A binder for this site on a bacterial SMc04008-like domain-containing protein faces a mixed chemical problem. The target's helices present acids (E22, E65, E68, D69) alongside bases (R18, K81) and greasy side chains (V21, M73, F82). Covering such a surface displaces water from polar groups, which then need new partners.

The target sequence: MAEIDDATRTAIEAATFRRLVEHLQGRTDVQNIELMELAGFCRNCLSKWYRAAAAERGVELELDEVREDVYGMPYADWKAKFQTGPKIDLPPKDA

The starting binder, a 112-residue nanobody: EVQLVESGGGLVQAGGSLRLSCVASGIPVSEYFLAWYRQPPGNERDWVATILRENIHYADSVKGRFTVSRDNAKNTLYLQMNSLEPEDTATYYCWDRWNRIWGQGTLVTVSS

The predicted pose of the binder on its target:
Amino acid sequence: MAEIDDATRTAIEAATFRRLVEHLQGRTDVQNIELMELAGFCRNCLSKWYRAAAAERGVELELDEVREDVYGMPYADWKAKFQTGPKIDLPPKDA
Amino acid sequence: EVQLVESGGGLVQAGGSLRLSCVASGIPVSEYFLAWYRQPPGNERDWVATILRENIHYADSVKGRFTVSRDNAKNTLYLQMNSLEPEDTATYYCWDRWNRIWGQGTLVTVSS
């Protein structure tokens, strides 16, 4: 088993997060409601988690600033360009 | 350390074209989350375009007229601006979103 010091582990996690964000930015066809129904989180969740992690380290970020990082553009623009209702069949909550 | 230096601004007549450059040091432009913003006189900075690897997005106001590109060998981000209008007059900034570093800006003035 490879030993990984804390600095290297942090860098690996940051690179993985950046890859996740890049992937989501390319999936403009996938709605936040679809992510929430299938996985229990969405782009807005990632944005809030990032903001909270920044606050823990004394960095105050506005939610819309963080959303630009996650969405790849200002959130208002993303909503105007890509937000619709779900495009895939989602399990009904109850019949 | 990360530095971004814009150039290529100037005075141009409406309908004209201009290409802005942003030379980066400390980061590879091919891998980083970069953006163009602009600040019209007396106004806030407005988003123009974003590039992260293969993801390129434009503000509606410039889509079809402006194109972002990179030259990885020169570590440079470009903004090609065509069909310029007086409302495009602004100081244009390169932005590294991950390091939160702005360039100093380059002024574009579009005369009618």
């Amino acid at each position: 088993m490879a030993e990984i010091d804390d600095a290297t582990r942090t860098a690996i996690e940051a690179a993985t997060f950046r890859r996740l964000v890049e992937h989501l930015q390319g999936r403009t066809d996938v709605q936040n409601i679809e992510l929430m129904e299938l996985a229990g989180f969405c782009r807005n969740c990632l944005s809030k988690w990032y903001r909270a992690a920044a606050a823990e380290r004394g960095v105050e970020l506005e939610l819309d600033e963080v959303r630009e990082d996650v969405y790849g553009m200002p959130y208002a623009d993303w909503k105007a360009k890509f937000q619709t209702g779900p495009k895939i069949d989602l399990p009904p909550k109850d019949a | 350390e990360v530095q971004l230096v814009e150039s290529g601004g100037g005075l141009v007549q409406a309908g004209g074209s201009l290409r802005l450059s942003c030379v980066a040091s400390g980061i590879p432009v091919s891998e980083y989350f970069l953006a163009w913003y602009r600040q019209p006189p007396g106004n806030e900075r407005d988003w123009v375009a974003t590039i992260l690897r293969e993801n390129i997005h434009y503000a509606d106001s410039v889509k079809g007229r402006f194109t972002v590109s990179r030259d990885n060998a020169k570590n440079t981000l470009y903004l090609q601006m065509n069909s310029l209008e007086p409302e495009d007059t602004a100081t244009y900034y390169c932005w590294d979103r991950w390091n939160r570093i702005w360039g100093q800006g380059t002024l574009v003035t579009v005369s009618s």

Numbering runs sequentially along each chain, rather than by an antibody scheme. All structures and outcomes here come from comparing computed models, with nothing measured. Each candidate makes one or two swaps in the baseline, the best binder so far.

Before I put R100->M on the order sheet, does it hurt binding? No, it is predicted to be essentially neutral. The binder's R100, in CDR3, forms a salt bridge with the target's D69, while methionine finds no steady partner. Binder R97 also loses its bridge to target E68. These charge pairs may gain little over staying hydrated.

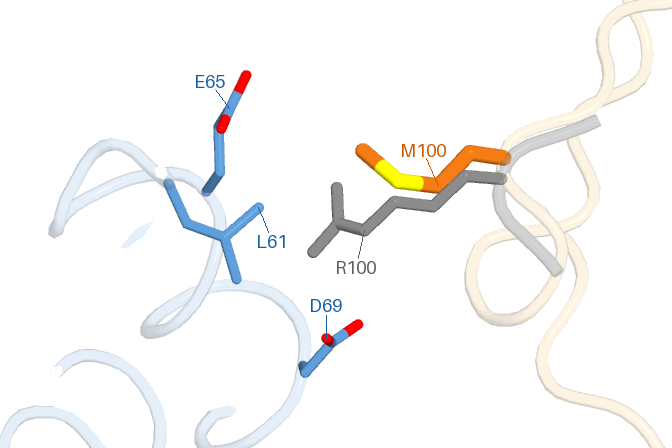
R100->M near target L61, E65 and D69, with the old side chain gray, the new one orange and target residues blue. Each close-up shows one of several predicted models, with close polar atoms joined by dashes; the text counts only contacts that most of the models share.

Would Y32->M with R100->N hold the target more firmly? No, about as firmly as before in the prediction. CDR1's Y32 only grazes target R18, and neither replacement keeps a steady contact. Again the bridge to target D69 looks dispensable, and the baseline stands.

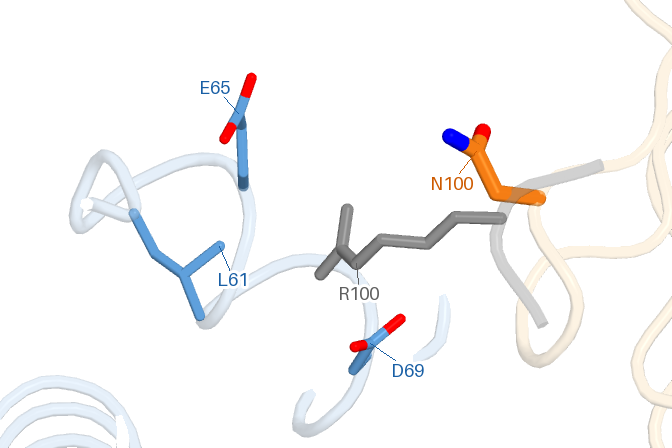
R100->N near target L61, E65 and D69.

Imagine a binder differing only by N55->S and Y58->N, both in CDR2. How would its affinity compare? It is predicted to be lower. Binder N55 hydrogen-bonds to the target's E22 backbone and rests against Q25, while binder Y58 bonds through its own backbone to target K81. Serine may be too short, but this candidate cannot be placed reliably, so the cause is uncertain.

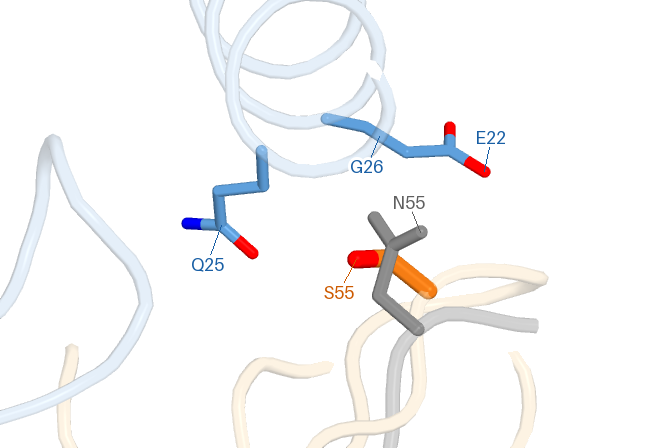
N55->S near target E22, Q25 and G26.

Is complex formation favored or disfavored by Y58->Q? Neither, the model suggests. The hydrogen bond to target K81 survives, as makes sense for a bond from the binder's backbone. The ring seems to add little.

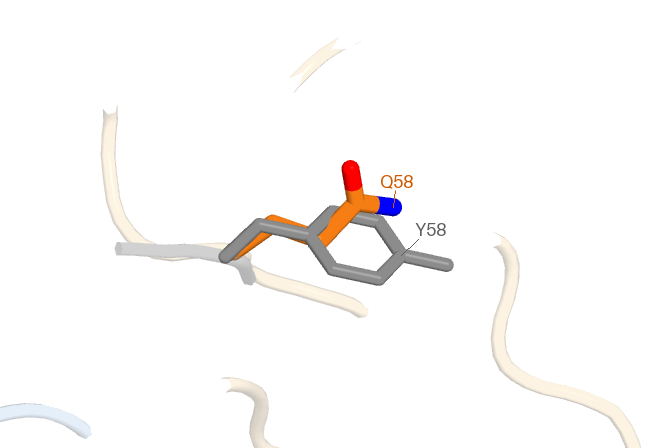
Y58->Q, with no target residue close enough to draw.

Does ordering F33->N with Y58->T cost any binding? No, it is predicted to help, and this becomes the baseline. In CDR1, a ring lying against target D69 and G72 gives way to an amide that hydrogen-bonds to the D69 backbone. Binder T58 keeps the bond to target K81. In CDR3, R97 shifts its backbone partner from target E65 to E68 and reaches G72, while W98 meets target V21. A small polar group plausibly suits that exposed backbone, though neither swap is tested alone.

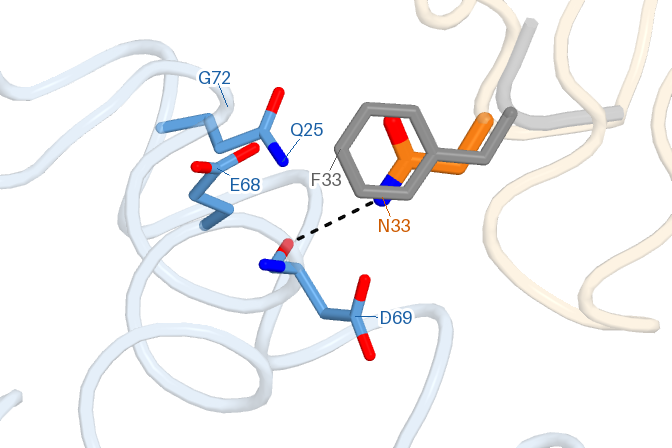
F33->N near target Q25, E68, D69 and G72.

Would N33->R tighten the grip? No, the predicted hold is far weaker, with no dependable binding arrangement. Arginine might seem a natural partner for the target's acids, but it is probably too long for the space where asparagine meets the D69 backbone.

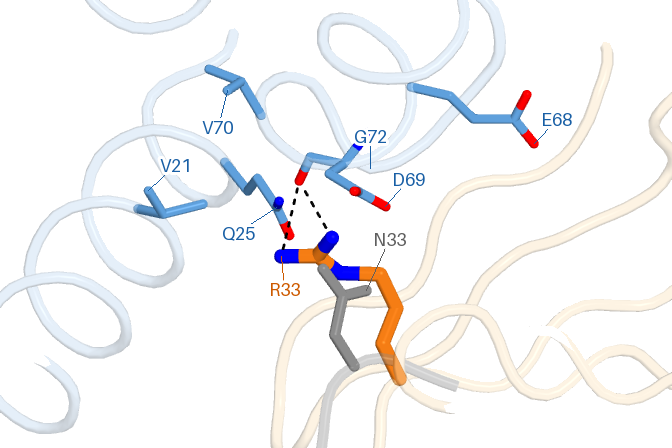
N33->R near target V21, Q25, E68, D69 and G72.

Suppose the only change is Y32->L. Where does affinity land? It is predicted to be roughly unchanged. In this baseline, binder Y32 hydrogen-bonds to target R18. Leucine makes no lasting contact, so that bond appears optional.

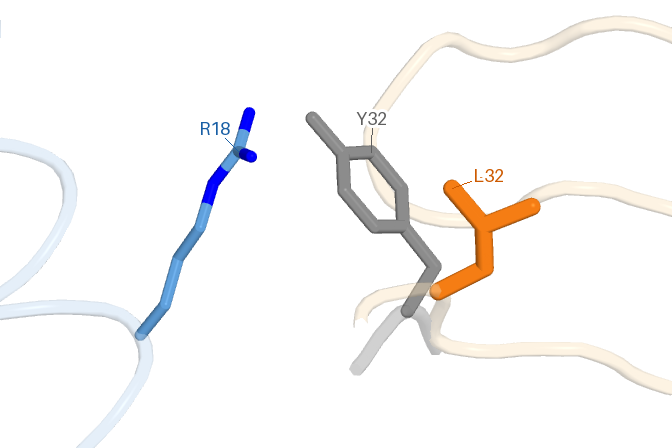
Y32->L near target R18.

Do N33->V and R53->K together favor the complex? They strongly disfavor it in the model, which finds no trustworthy placement. Valine's side chain cannot hydrogen-bond to the target's D69 backbone. Lysine keeps the charge with which CDR2's R53 pairs with target E22, but lacks its flat, branched tip. Either change could be responsible.

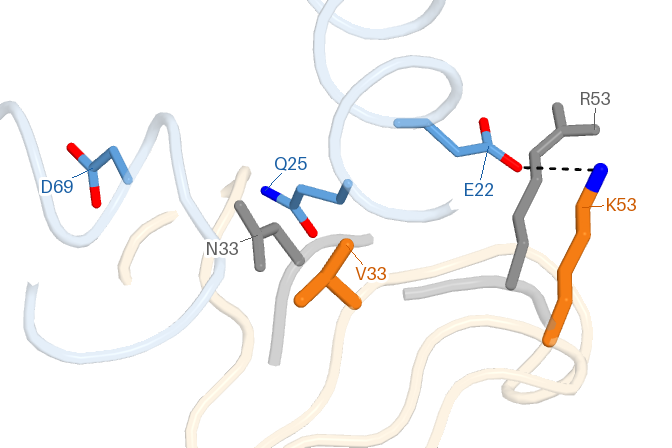
R53->K and N33->V near target E22, Q25 and D69.

If I order R97->K with R100->K, does binding suffer? Yes, it is predicted to. The lysines preserve the salt bridges, from binder position 97 to target E68 and from 100 to E65 and D69. However, K97 loses arginine's snug contact with target E68, D69 and G72, and binder H57 leaves target F82. Shape seems to matter here as well as charge.

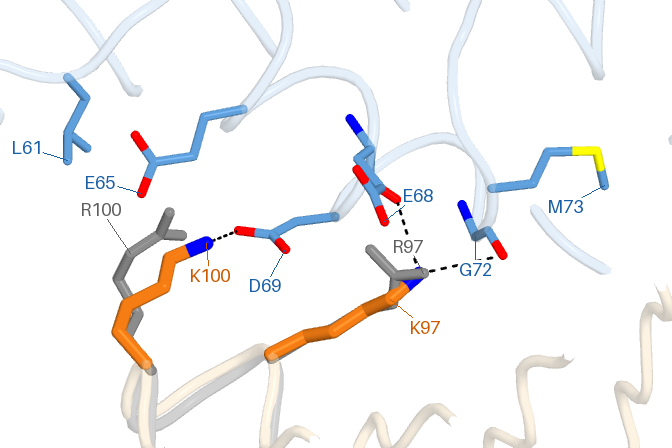
R97->K and R100->K near target E65, E68, D69 and G72.

Would the binder hold on better with P28->D and E54->K? No, the computed hold is about the same. Binder position 28 has no steady target contact either way, and CDR2's new K54 merely brushes target E22. Binder H57 and R97 lose touch with target F82 and G72, respectively, at no evident net cost.

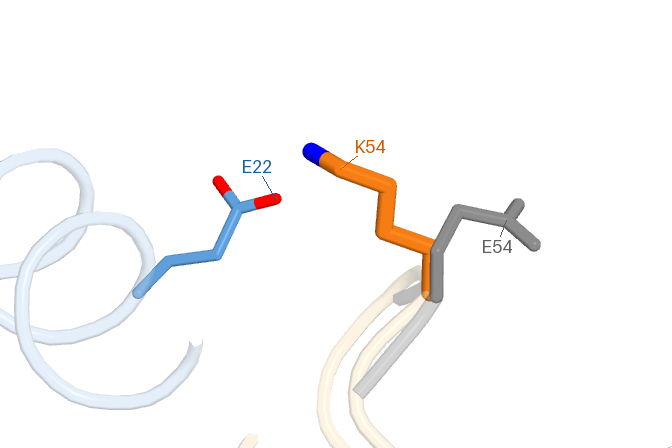
E54->K near target E22.

Picture the baseline with just H57->F. How does affinity compare? It is predicted to be higher, making this the new baseline. CDR2's histidine hydrogen-bonds to the target's Q25 backbone and touches M73 and F82. Phenylalanine gives up the bond but keeps those neighbors and also nestles against target Q25, T28 and G72. Binder N55 gains a hydrogen bond to target Q25. A larger, nonpolar ring apparently fills this partly greasy patch better.

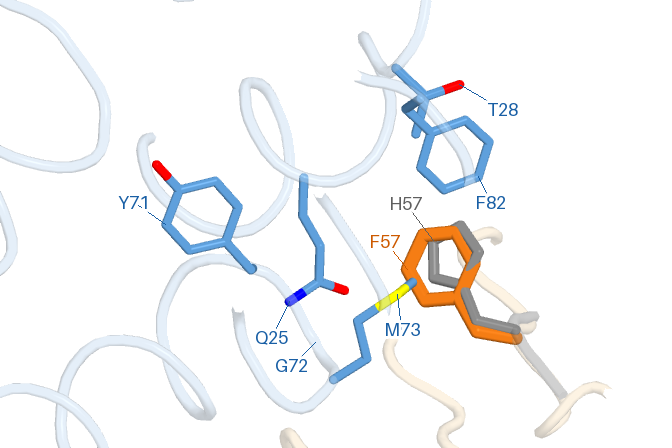
H57->F near target Q25, T28, G72, M73 and F82.

Is association helped or hindered by L52->M with R100->W? Hindered, according to the prediction. In CDR2, methionine leans on target Q25 where leucine meets E22. Binder W100 still touches target L61 but trades the E65 and D69 salt bridges for a hydrogen bond to D69. Binder N33 also loses its bond to the target backbone. Since R100 was expendable earlier, the cost may lie in this wider rearrangement.

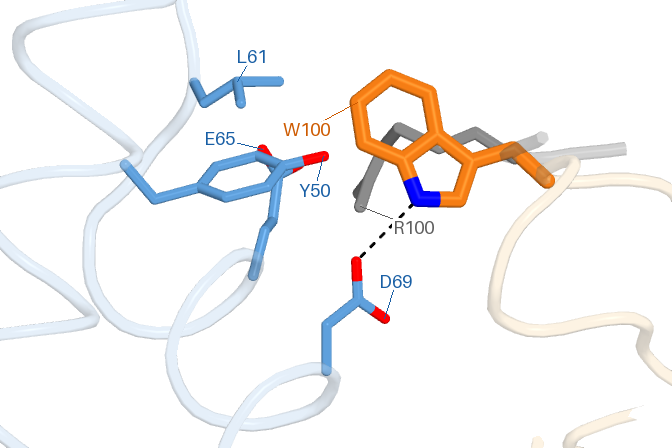
R100->W near target Y50, L61, E65 and D69.

Should I expect weaker binding if I order L52->Y with T58->H? No, predicted binding improves, and both swaps enter the baseline. Binder Y52 keeps contact with target E22 and adds a hydrogen bond to the R18 backbone, while H58 retains the link to target K81. Binder W98 gains target F17 and D69, though binder Y32 releases R18. Tyrosine's reach and hydroxyl offer a plausible explanation, but the swaps are not separated.

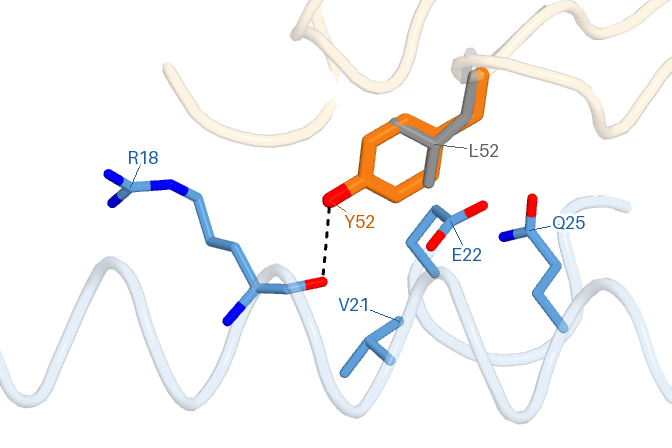
L52->Y near target R18, V21, E22 and Q25.

With Y52->L and N55->H, would the target be held more firmly? No, far less firmly in the model. Leucine cannot bond to the target's R18 backbone, and histidine sits against target G26, abandoning asparagine's bonds to E22 and Q25. Binder N33 also switches from target D69 to Q25. Losing these links to the target's backbone likely outweighs the contacts gained.

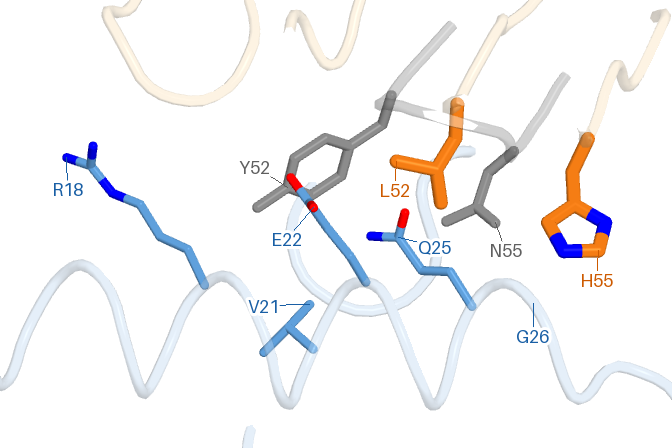
Y52->L and N55->H near target R18, E22, Q25 and G26.

Consider a version with Y52->F and F57->L. What happens to affinity? It is predicted to fall sharply. Binder F52 lies against target R18, V21 and E22 but has no hydroxyl for the backbone bond. Binder L57 no longer reaches target T28 or F82. Both swaps look conservative, yet each removes a specific interaction.

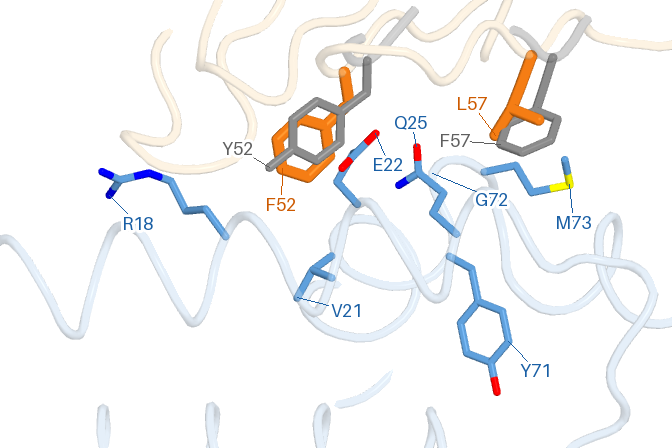
F57->L and Y52->F near target R18, V21, E22, Q25, G72 and M73.

Is the complex favored by Y52->F with W98->G? It is disfavored in the prediction. The bond to the target's R18 backbone goes again, and glycine gives up all of tryptophan's contact with target F17, R18, V21 and D69. Binder H58 also loses target K81. Less buried surface probably contributes, though its share is unknown.

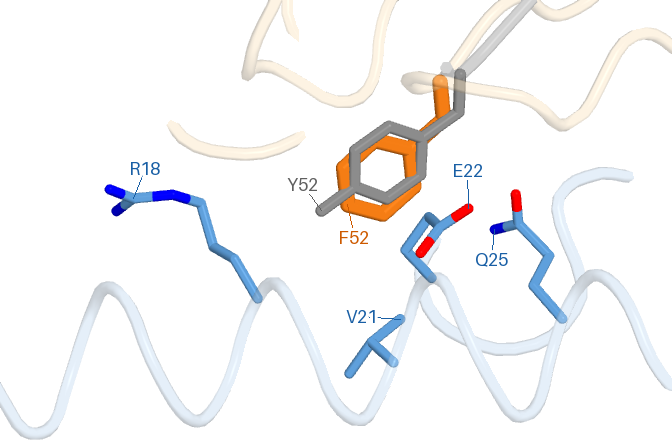
Y52->F near target R18, V21, E22 and Q25.

Before R53->E with F57->H goes on order, does it harm binding? Yes, predicted binding suffers badly. Binder R53 sits near the like-charged target R19 but forms a salt bridge with E22, which glutamate replaces with an acid facing an acid. Binder H57 retreats to target M73 and F82, undoing an earlier gain, and binder N33 and N55 each lose a hydrogen bond. Repulsion and poorer filling probably combine.

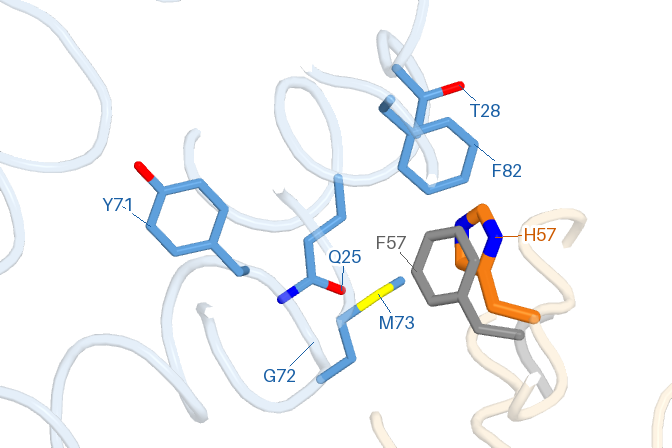
F57->H near target Q25, T28, G72, M73 and F82.

Would Y52->Q with N55->D give a firmer hold? No, a much weaker one is predicted. Binder Q52 bonds to the target's E22 backbone instead of R18's. Aspartate, unable to donate hydrogen bonds as asparagine does, loses target E22 and Q25 and only skims G26. Its charge may also be unwelcome near E22.

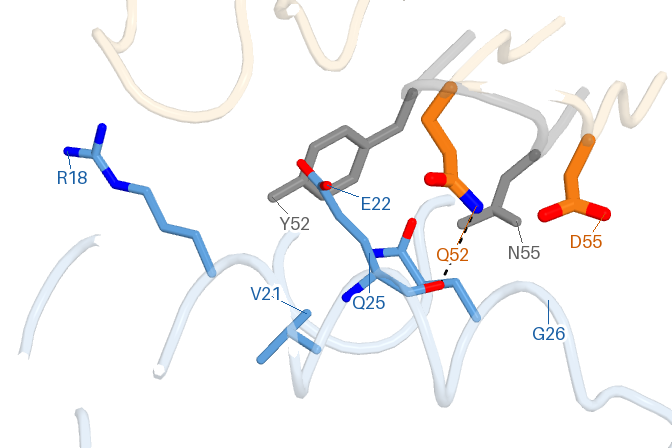
Y52->Q and N55->D near target R18, E22, Q25 and G26.

Take a binder differing by F57->N and W98->P. How does its affinity compare? It is predicted to be far lower, and the docking is too uncertain to read contacts from. The swaps remove aromatic rings that cover the target's patches around M73 and V21, and proline may also distort CDR3.

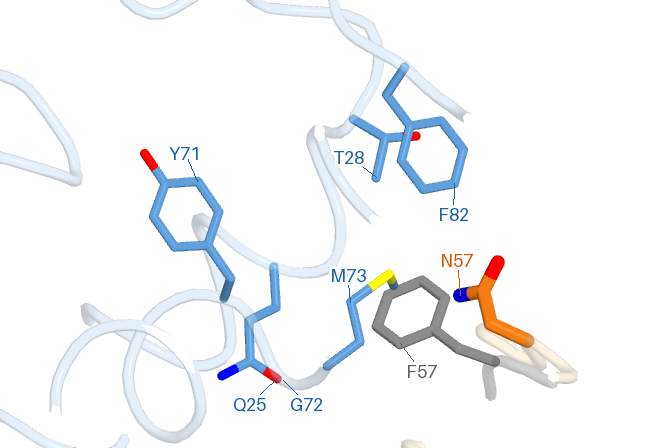
F57->N near target Q25, T28, G72, M73 and F82.

The best design overall carries F33->N, L52->Y, H57->F and Y58->H, the last by way of threonine. It is predicted to bind far better than the start, with moderate confidence in the modelled interface.

Its sequence: EVQLVESGGGLVQAGGSLRLSCVASGIPVSEYNLAWYRQPPGNERDWVATIYRENIFHADSVKGRFTVSRDNAKNTLYLQMNSLEPEDTATYYCWDRWNRIWGQGTLVTVSS

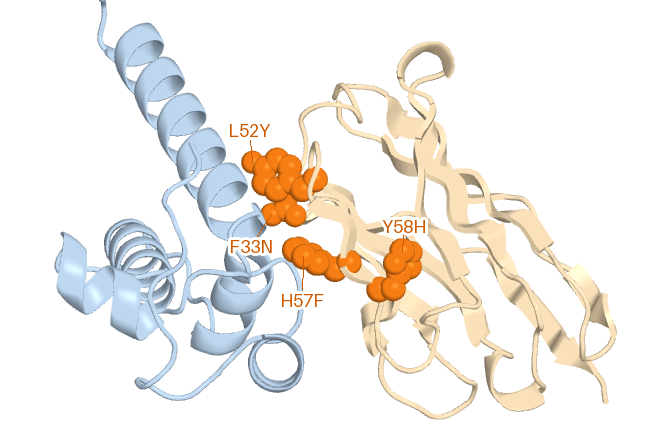
The final complex, with the target pale blue, the binder pale orange and side chains that differ from the start as orange spheres.

For this target, the predictions favor a binder that pairs hydrogen bonds to the target's backbone with well-fitted rings. On the binder, that means a small amide at 33 for target D69, tyrosine at 52 for R18, and asparagine at 55 for E22 and Q25. Phenylalanine at 57 covers the patch around target M73 and F82, and tryptophan at 98 covers F17 and V21. Arginines are worth keeping at binder positions 53, opposite target E22, and 97, along E68, D69 and G72. Only 33 and 57 among these were tested with single swaps, so the rest is less certain. Binder Y37, W47, T50 and D60 also make contact but were never varied.

Binder positions 28, 32, 54 and 58 look tolerant, as does 100 in the starting design. The predictions argue against arginine at 33, acids at 53 or 55, losing the hydroxyl at 52, and shrinking the rings at 57 or 98.